A leucine on one of the target's strands is the landmark of this site: in the starting model, side chains from both the binder's helix and its strands converge on it. The target is a DUF6314 domain-containing protein from Actinomycetes, possibly just one domain of it, and the design is a 63-residue minibinder. All structures here are modeled, and every verdict on binding is a prediction drawn from them, not a measurement.

Target sequence: MSEEQHGVADFLRGRWRVRRRVVDHRAGQEGAFTGWAVFADDPESGQLAYHEEGEVELGGVRRPATRSLRYAERGADVLDVTFADGREFYRLRLGEGGWSADHWCSPDTYLVAGRITGPDSYTERWRATGPAKDYELLTDYERDGGPEGP

Starting binder: MEIERVDYDELAQPLGISDEEEPVEEVENEDGTKGLKYELADDTYLVVYYDENDNVSSWKVER

In silico complex, binder last:
């Protein structure tokens, strides 16, 4: 019976309610997203397929928005994250209840910080900064529906 | 070294711009920053500005 080695993939797997603030500090603009996300096993690759779906509100206008990512397990505490088309995004490395990474695309810096806030909750923050940009994404995830069973 | 572009629409897709949407207008700020204007709804637009690497630098809503 091979179980009990819980990794970051096991924590993420499942369905989540999503709330996100999209903040552009240069333009003084803010948007909001509400919806759901699922990390599901992809039987073809063995990766987690992430899909989120919901509505973004910008300037009082709501419109549908979706996003997909893929998470490839590289170890119990390490996932390689890619966009749906396979382009590299970042490496998630869990340590002490969270993860952080930086990504540069000269002259800009993109920072991600994740934090597990409970068995059924975590947050993720992205910040992009550079000579001509300063924006961030603040996302709250709350596990949806809990364990199986009506 | 090949720097991977981080497309804001894919990173943040909360702006709600799909790759199938076409902008209604191309714009340019006075500082030369190029932008694409998308129709959100009745006379409401999202303008997205891009840096030299085609990454989003800022965005705003116009009426």
């Amino acid at each position: 019976m091979s179980e009990e080695q819980h990794g970051v993939a096991d924590f993420l797997r499942g369905r989540w309610r999503v709330r996100r603030r999209v903040v552009d500090h240069r333009a003084g603009q803010e948007g909001a997203f509400t919806g759901w996300a699922v990390f599901a096993d992809d039987p073809e690759s063995g990766q987690l397929a992430y899909h989120e779906e919901g509505e973004v509100e910008l300037g009082g206008v709501r419109r549908p928005a979706t996003r997909s990512l893929r998470y490839a397990e590289r170890g119990a505490d390490v996932l390689d994250v890619t966009f749906a088309d396979g382009r590299e995004f970042y490496r998630l490395r869990l340590g002490e209840g969270g993860w952080s990474a930086d990504h540069w695309c000269s002259p800009d810096t993109y920072l991600v910080a994740g934090r597990i806030t409970g068995p059924d909750s975590y947050t993720e923050r992205w910040r992009a900064t550079g000579p001509a940009k300063d924006y961030e994404l603040l996302t709250d995830y709350e596990r949806d529906g809990g364990p199986e069973g009506p | 070294m090949e720097i991977e572009r981080v497309d804001y629409d894919e990173l943040a897709q909360p702006l709600g711009i799909s790759d199938e949407e076409e902008p209604v207008e191309e714009v340019e700020n006075e500082d030369g920053t190029k932008g694409l204007k998308y129709e959100l709804a009745d006379d409401t637009y999202l303008v997205v500005y891009y840096d030299e690497n085609d990454n989003v630098s800022s965005w705003k809503v116009e009426r």

That leucine is target L58, met by binder L15, L46, W59 and V61. Elsewhere, binder E21 and D51 form salt bridges with target R63 and K133, respectively. Each step makes swaps in the parent, the best binder so far.

### Step 1: positions 41 and 58

Swapping A to Y at position 41 and S to N at position 58 ranks worse. In the parent, A41 rests against target V61 and S58 grazes target D24. The variant cannot be placed reliably on the target, and neither swap can be singled out.

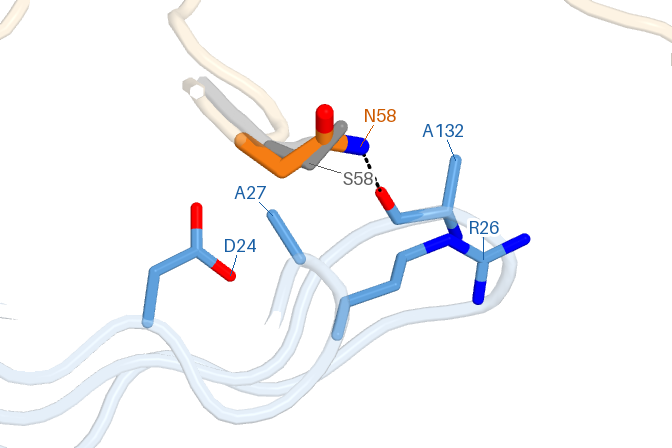
S to N at position 58 near target D24, R26 and A132, with the old side chain gray, the new one orange and target residues blue. Here and below, any dashes link polar atoms that lie close in one sampled model; the text follows the consensus of the predictions, so the two can differ.

### Step 2: positions 13 and 41

Together, Q to I at position 13 and A to D at position 41 are predicted to be harmless. Helix residue 13 leaves target R67 for the more hydrophobic Y135 and L137, while residue 41 loosens against target V61. These effects may cancel, or both may be small. The parent stays.

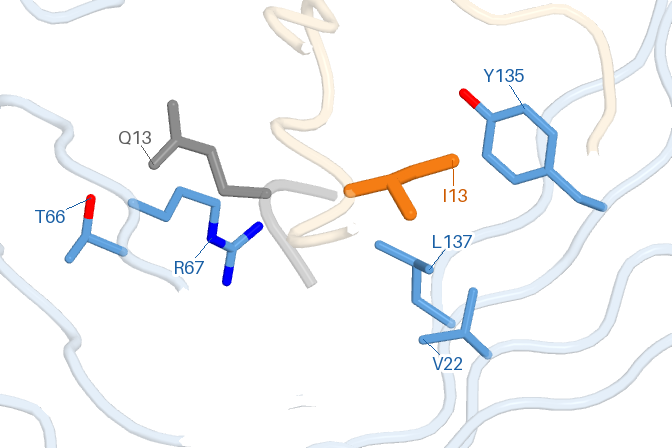
Q to I at position 13, with target R67, Y135 and L137.

### Step 3: positions 15, 57, 58 and 59

With L to Y at position 15, S to W at position 57, S to N at position 58 and W to N at position 59, the design ranks lower. No dependable pose emerges. The swaps replace two partners of target L58 and add bulk beside target A132 and K133, so several causes are plausible.

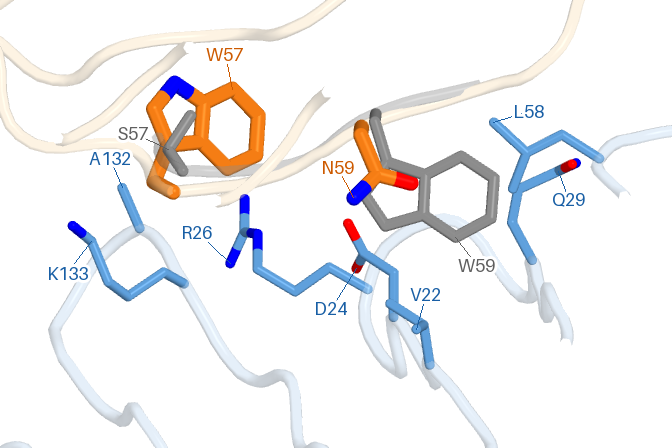
W to N at position 59 and S to W at position 57, laid onto the parent's pose near target V22, D24, L58 and A132.

### Step 4: position 56

Changing V to F at position 56 ranks better. This loop residue keeps its backbone hydrogen bond to target K133 and now also lies against target Y135, an aromatic pairing that probably explains the gain. Binder S57 gains a hydrogen bond to the backbone of target A132 but stops touching K133, and binder Q13 leaves target R67. This design becomes the parent.

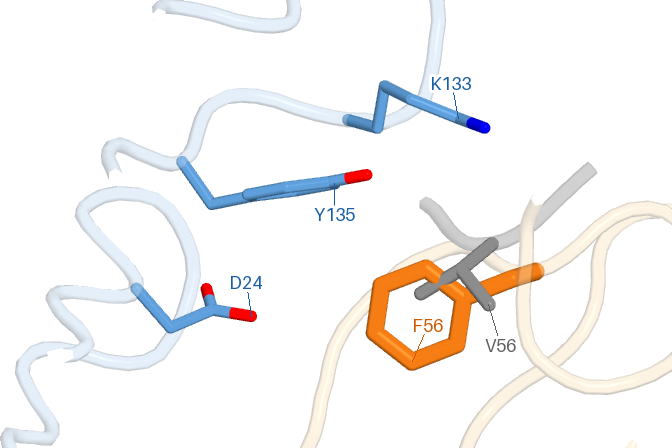
V to F at position 56, with target D24, K133 and Y135.

### Step 5: position 13

The swap of Q to N at position 13 ranks about the same. Q13 hydrogen-bonds to target R20 and touches V22 and F33, whereas N13 only brushes target R67. The pose shifts, trading backbone hydrogen bonds to target R63 and D24 for new packing by binder L11 and P14. The swap is not kept.

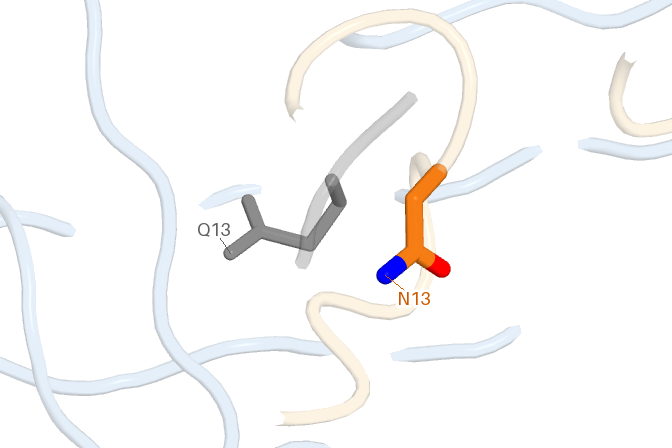
Q to N at position 13, with the old binder laid onto the new pose and no target residue close enough to draw.

### Step 6: positions 9, 15, 41 and 59

Combining D to M at position 9, L to W at position 15, A to I at position 41 and W to T at position 59 ranks far worse. The binder's placement becomes uncertain. Threonine is probably too small to replace W59 across target V22, D24, Q29, E30, G31 and L58, though the other swaps may contribute.

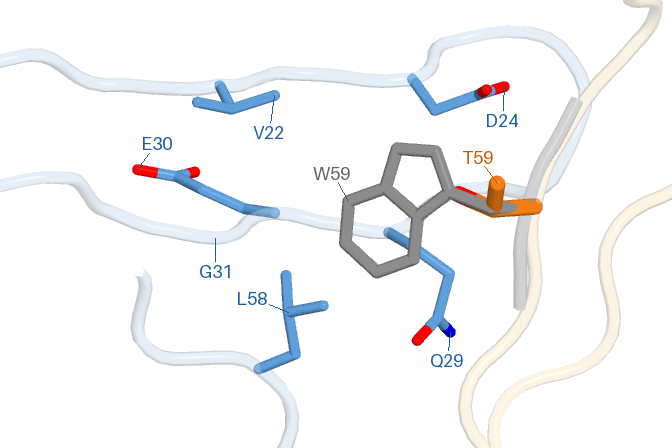
W to T at position 59, laid onto the parent's pose among target V22, D24, Q29 and L58.

### Step 7: position 56

Going from F to E at position 56 is predicted to be harmful. No trustworthy complex results, but the likely cost is exchanging the ring against target Y135 for a carboxylate that prefers water.

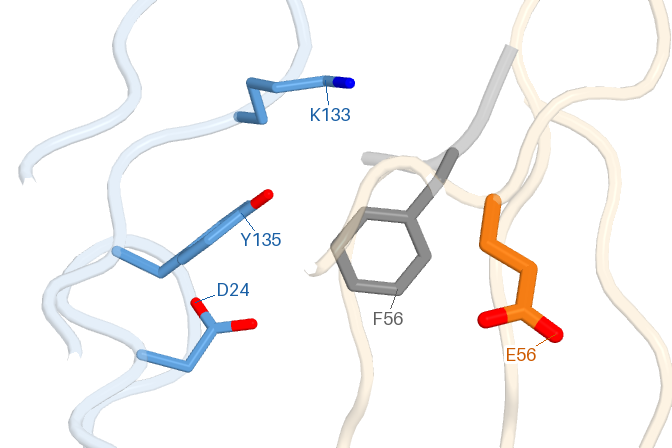
F to E at position 56, with target D24, K133 and Y135.

### Step 8: position 59

On its own, W to K at position 59 ranks far lower. Changing this one strand residue leaves the binder without a convincing pose. A flexible, charged lysine apparently cannot replace a broad ring spanning target V22, Q29 and L58, even with acidic D24 nearby.

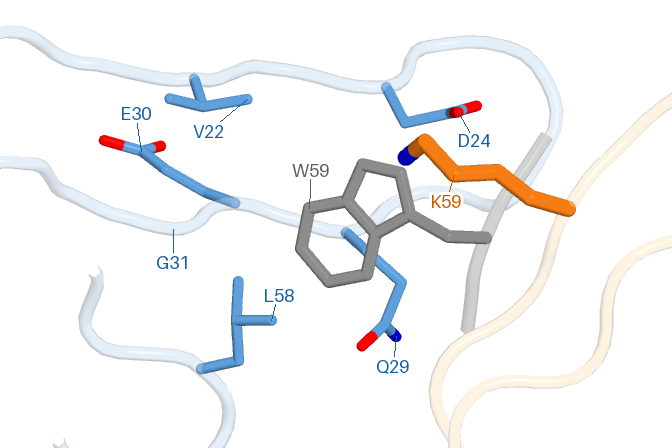
W to K at position 59, laid onto the parent's pose among target V22, D24, Q29 and L58.

### Step 9: positions 59 and 61

Pairing W to N at position 59 with V to S at position 61 is predicted to be very harmful. Both original side chains touch target L58, and binder V61 also makes a backbone hydrogen bond to target Q29. Small polar replacements presumably strip this strand of its hydrophobic face, though the pose is too uncertain to show it.

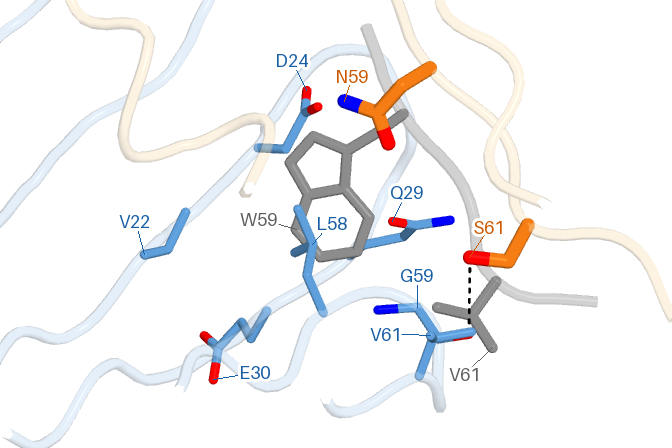
W to N at position 59 and V to S at position 61, with target V22, Q29, L58 and G59.

### Step 10: positions 15 and 60

The variant with L to H at position 15 and K to S at position 60 ranks worse. In the parent, L15 meets target L58 and K60 meets target Q29. Either contact could matter, and there is no reliable pose to separate them.

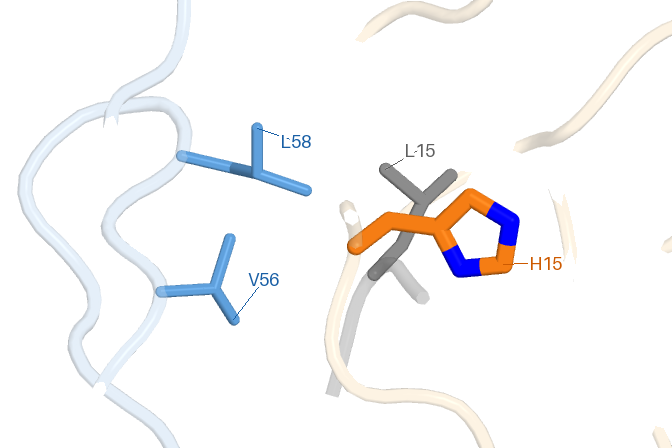
L to H at position 15, with target V56 and L58.

### Step 11: position 57

A single swap, S to D at position 57, ranks far worse. The serine sits against target A132 and hydrogen-bonds to its backbone. Aspartate's charged side chain cannot donate a hydrogen bond and may suit that spot poorly, although the variant yields no firm pose to check.

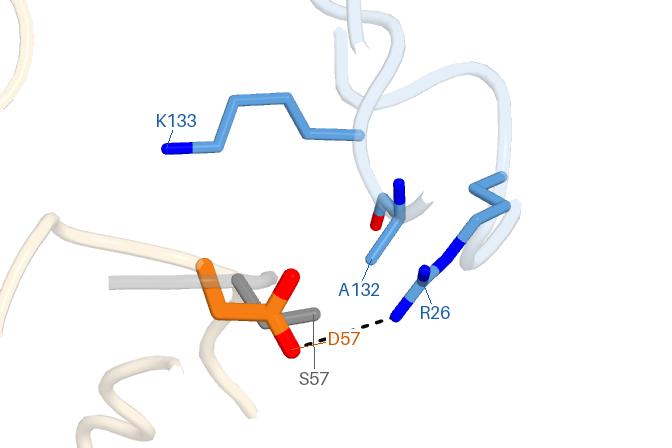
S to D at position 57, with target R26, A132 and K133.

### Step 12: positions 9, 44, 55 and 59

As a group, D to L at position 9, T to V at position 44, N to R at position 55 and W to F at position 59 rank higher. Two loop positions join the interface: L9 reaches target Y135, while R55 forms a salt bridge with target D108 and hydrogen bonds to the backbone of C105 and S106. Binder V44 settles against target V61, and binder Y8 against target F89.

F59 keeps the tryptophan's contacts except target G31, suggesting that a smaller ring suffices, while binder K60 leaves target Q29. No swap can take sole credit, and all four pass into the new parent.

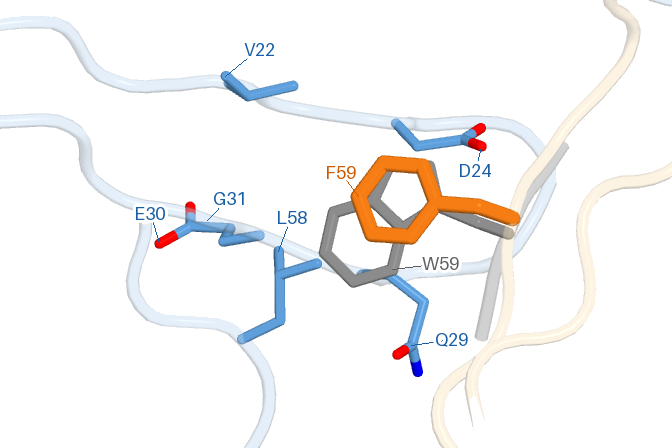
W to F at position 59, with target V22, D24, Q29, G31 and L58.

### Step 13: positions 8 and 63

Swapping Y to I at position 8 and R to N at position 63 leaves the rank essentially unchanged. Isoleucine still touches target F89 and W126, while the binder's last residue loses its hydrogen bond to the backbone of target G59, which appears dispensable. The parent is retained.

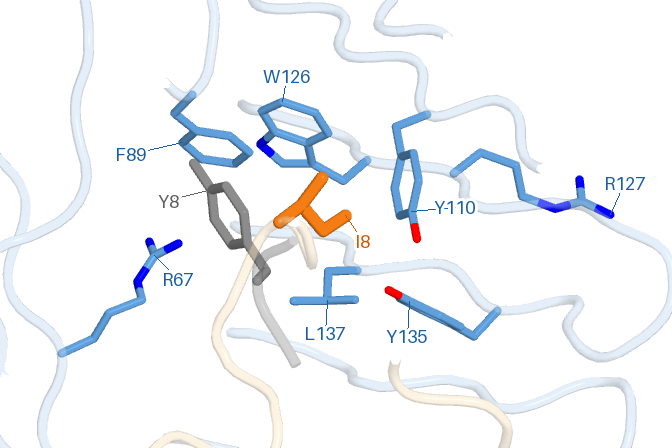
Y to I at position 8, with target F89, Y110 and W126.

### Step 14: position 61

With V to N at position 61, the binder ranks lower. Asparagine still hydrogen-bonds to target Q29, but the packing against target L58 and G59 disappears. That loss seems to outweigh new contacts elsewhere with target F83 and T66.

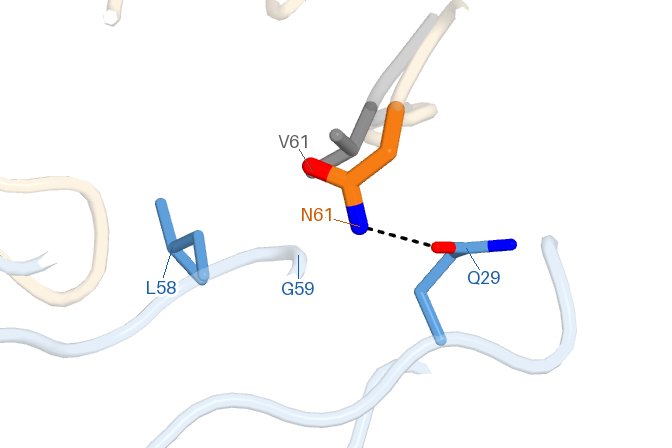
V to N at position 61, with target Q29, L58 and G59.

### Step 15: positions 6 and 56

Making both V to Y at position 6 and F to V at position 56 ranks worse. Y6 reaches target F83, F89, H103 and Y110, but residue 56 gives up target Y135. Binder F59 also leaves target L58, and binder D31 loses a salt bridge to target R26. Step 4 makes the return to valine the likelier cause.

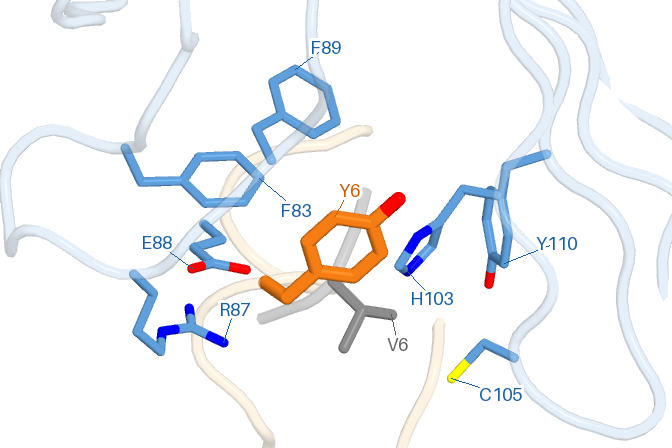
V to Y at position 6, with target F83, F89, H103 and Y110.

### Step 16: position 57

Changing S to R at position 57 is predicted to be harmful. Arginine touches target A132 without the serine's hydrogen bond, and binder D31 loses its salt bridge to target R26. Since both charges fare poorly here, the small hydroxyl is probably what fits.

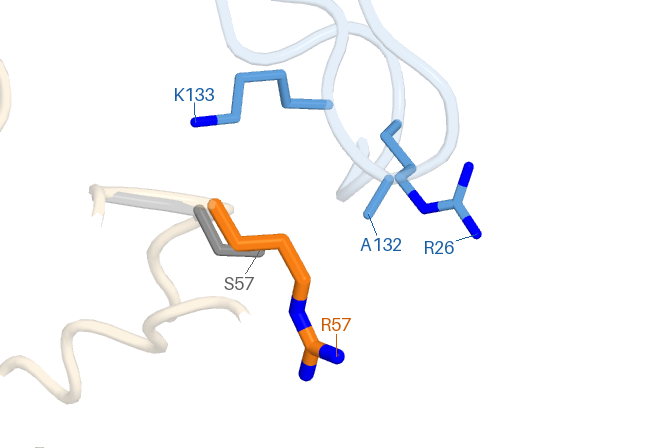
S to R at position 57, with target R26, A132 and K133.

### Step 17: position 15

The swap of L to A at position 15 ranks lower. Alanine only skims target V56, L58 and R63, apparently too short to seat the helix on L58. Binder Y8 also leaves target F89, and binder V61 loses its backbone hydrogen bond to target Q29.

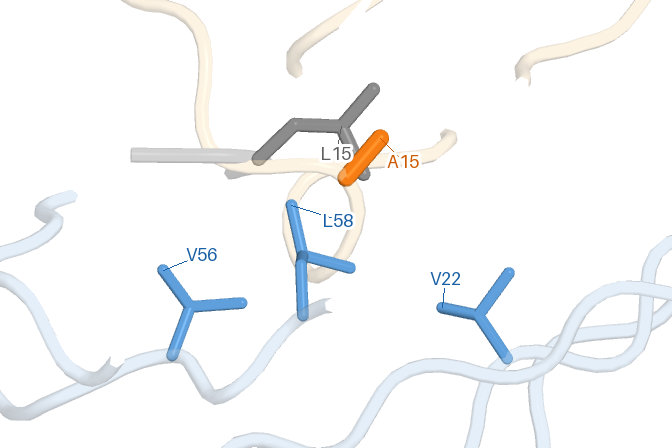
L to A at position 15, with target V22, V56 and L58.

### Step 18: positions 14 and 51

Together, P to A at position 14 and D to Y at position 51 rank worse. Y51 turns a like-charge approach to target D108 into a hydrogen bond, but forfeits the salt bridge with target K133. A14 loses the proline's packing on target R67. Binder Y8 and F59 also shed contacts, which gains near the binder's N-terminus apparently fail to offset.

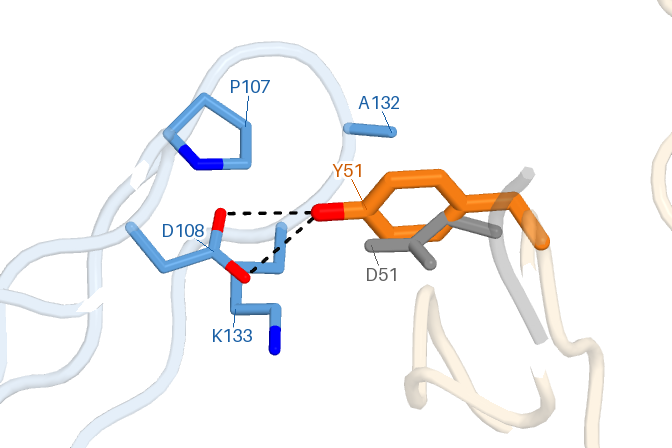
D to Y at position 51, with target D108, A132 and K133.

### Step 19: positions 4 and 14

The combination of E to R at position 4 and P to L at position 14 is predicted to be helpful. Residue 4 has no lasting target contact either way, and L14 touches target R67 as proline did. Binder Q13 gains a hydrogen bond to the backbone of target T66, while binder L15 and L40 reach target V22 and L58, respectively. Removing proline may let the helix settle, but neither swap is isolated. Both are kept.

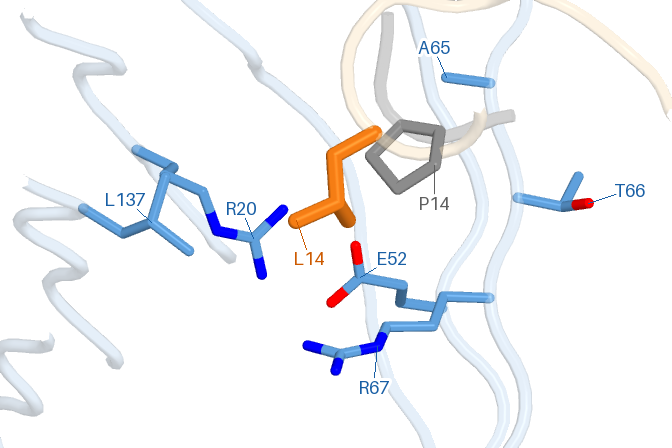
P to L at position 14, with target A65, T66 and R67.

### The final design

The best design carries the swaps of steps 4, 12 and 19. It ranks far better than the start, and its interface is predicted with confidence.

Final binder: MEIRRVDYLELAQLLGISDEEEPVEEVENEDGTKGLKYELADDVYLVVYYDENDRFSSFKVER

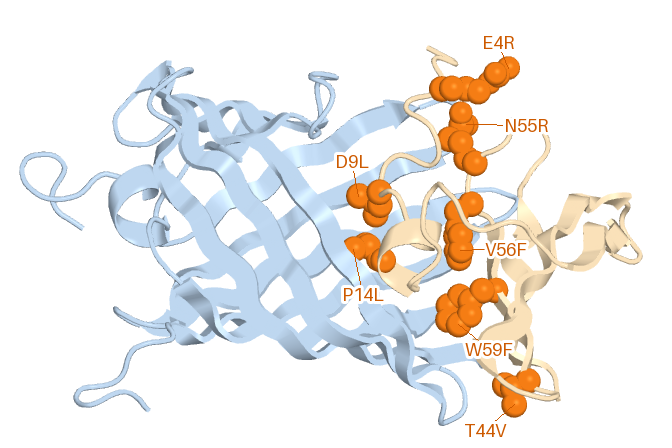
The final complex, with the target pale blue, the binder pale orange and side chains that differ from the start as orange spheres.

### What this target wants

The predictions favor hydrophobic cover around target L58 and V22: an aromatic ring at binder position 59, leucine at 15 and valine at 61. Along target A132 to Y135, they favor phenylalanine at binder position 56 and serine at 57. Backbone hydrogen bonds from binder residues 56, 59 and 61 accompany this packing.

Support is less direct for binder L9, L14, V44 and R55, which arrive in groups. In the final model, binder Y8 and L9 cover the target's aromatic F89, Y110 and W126, while binder R55 and D51 pair with target D108 and K133.

The predictions argue against polar replacements at binder positions 56, 59 and 61, either charge at 57, and shortening the leucine at 15. Binder positions 13 and 63 appear more tolerant.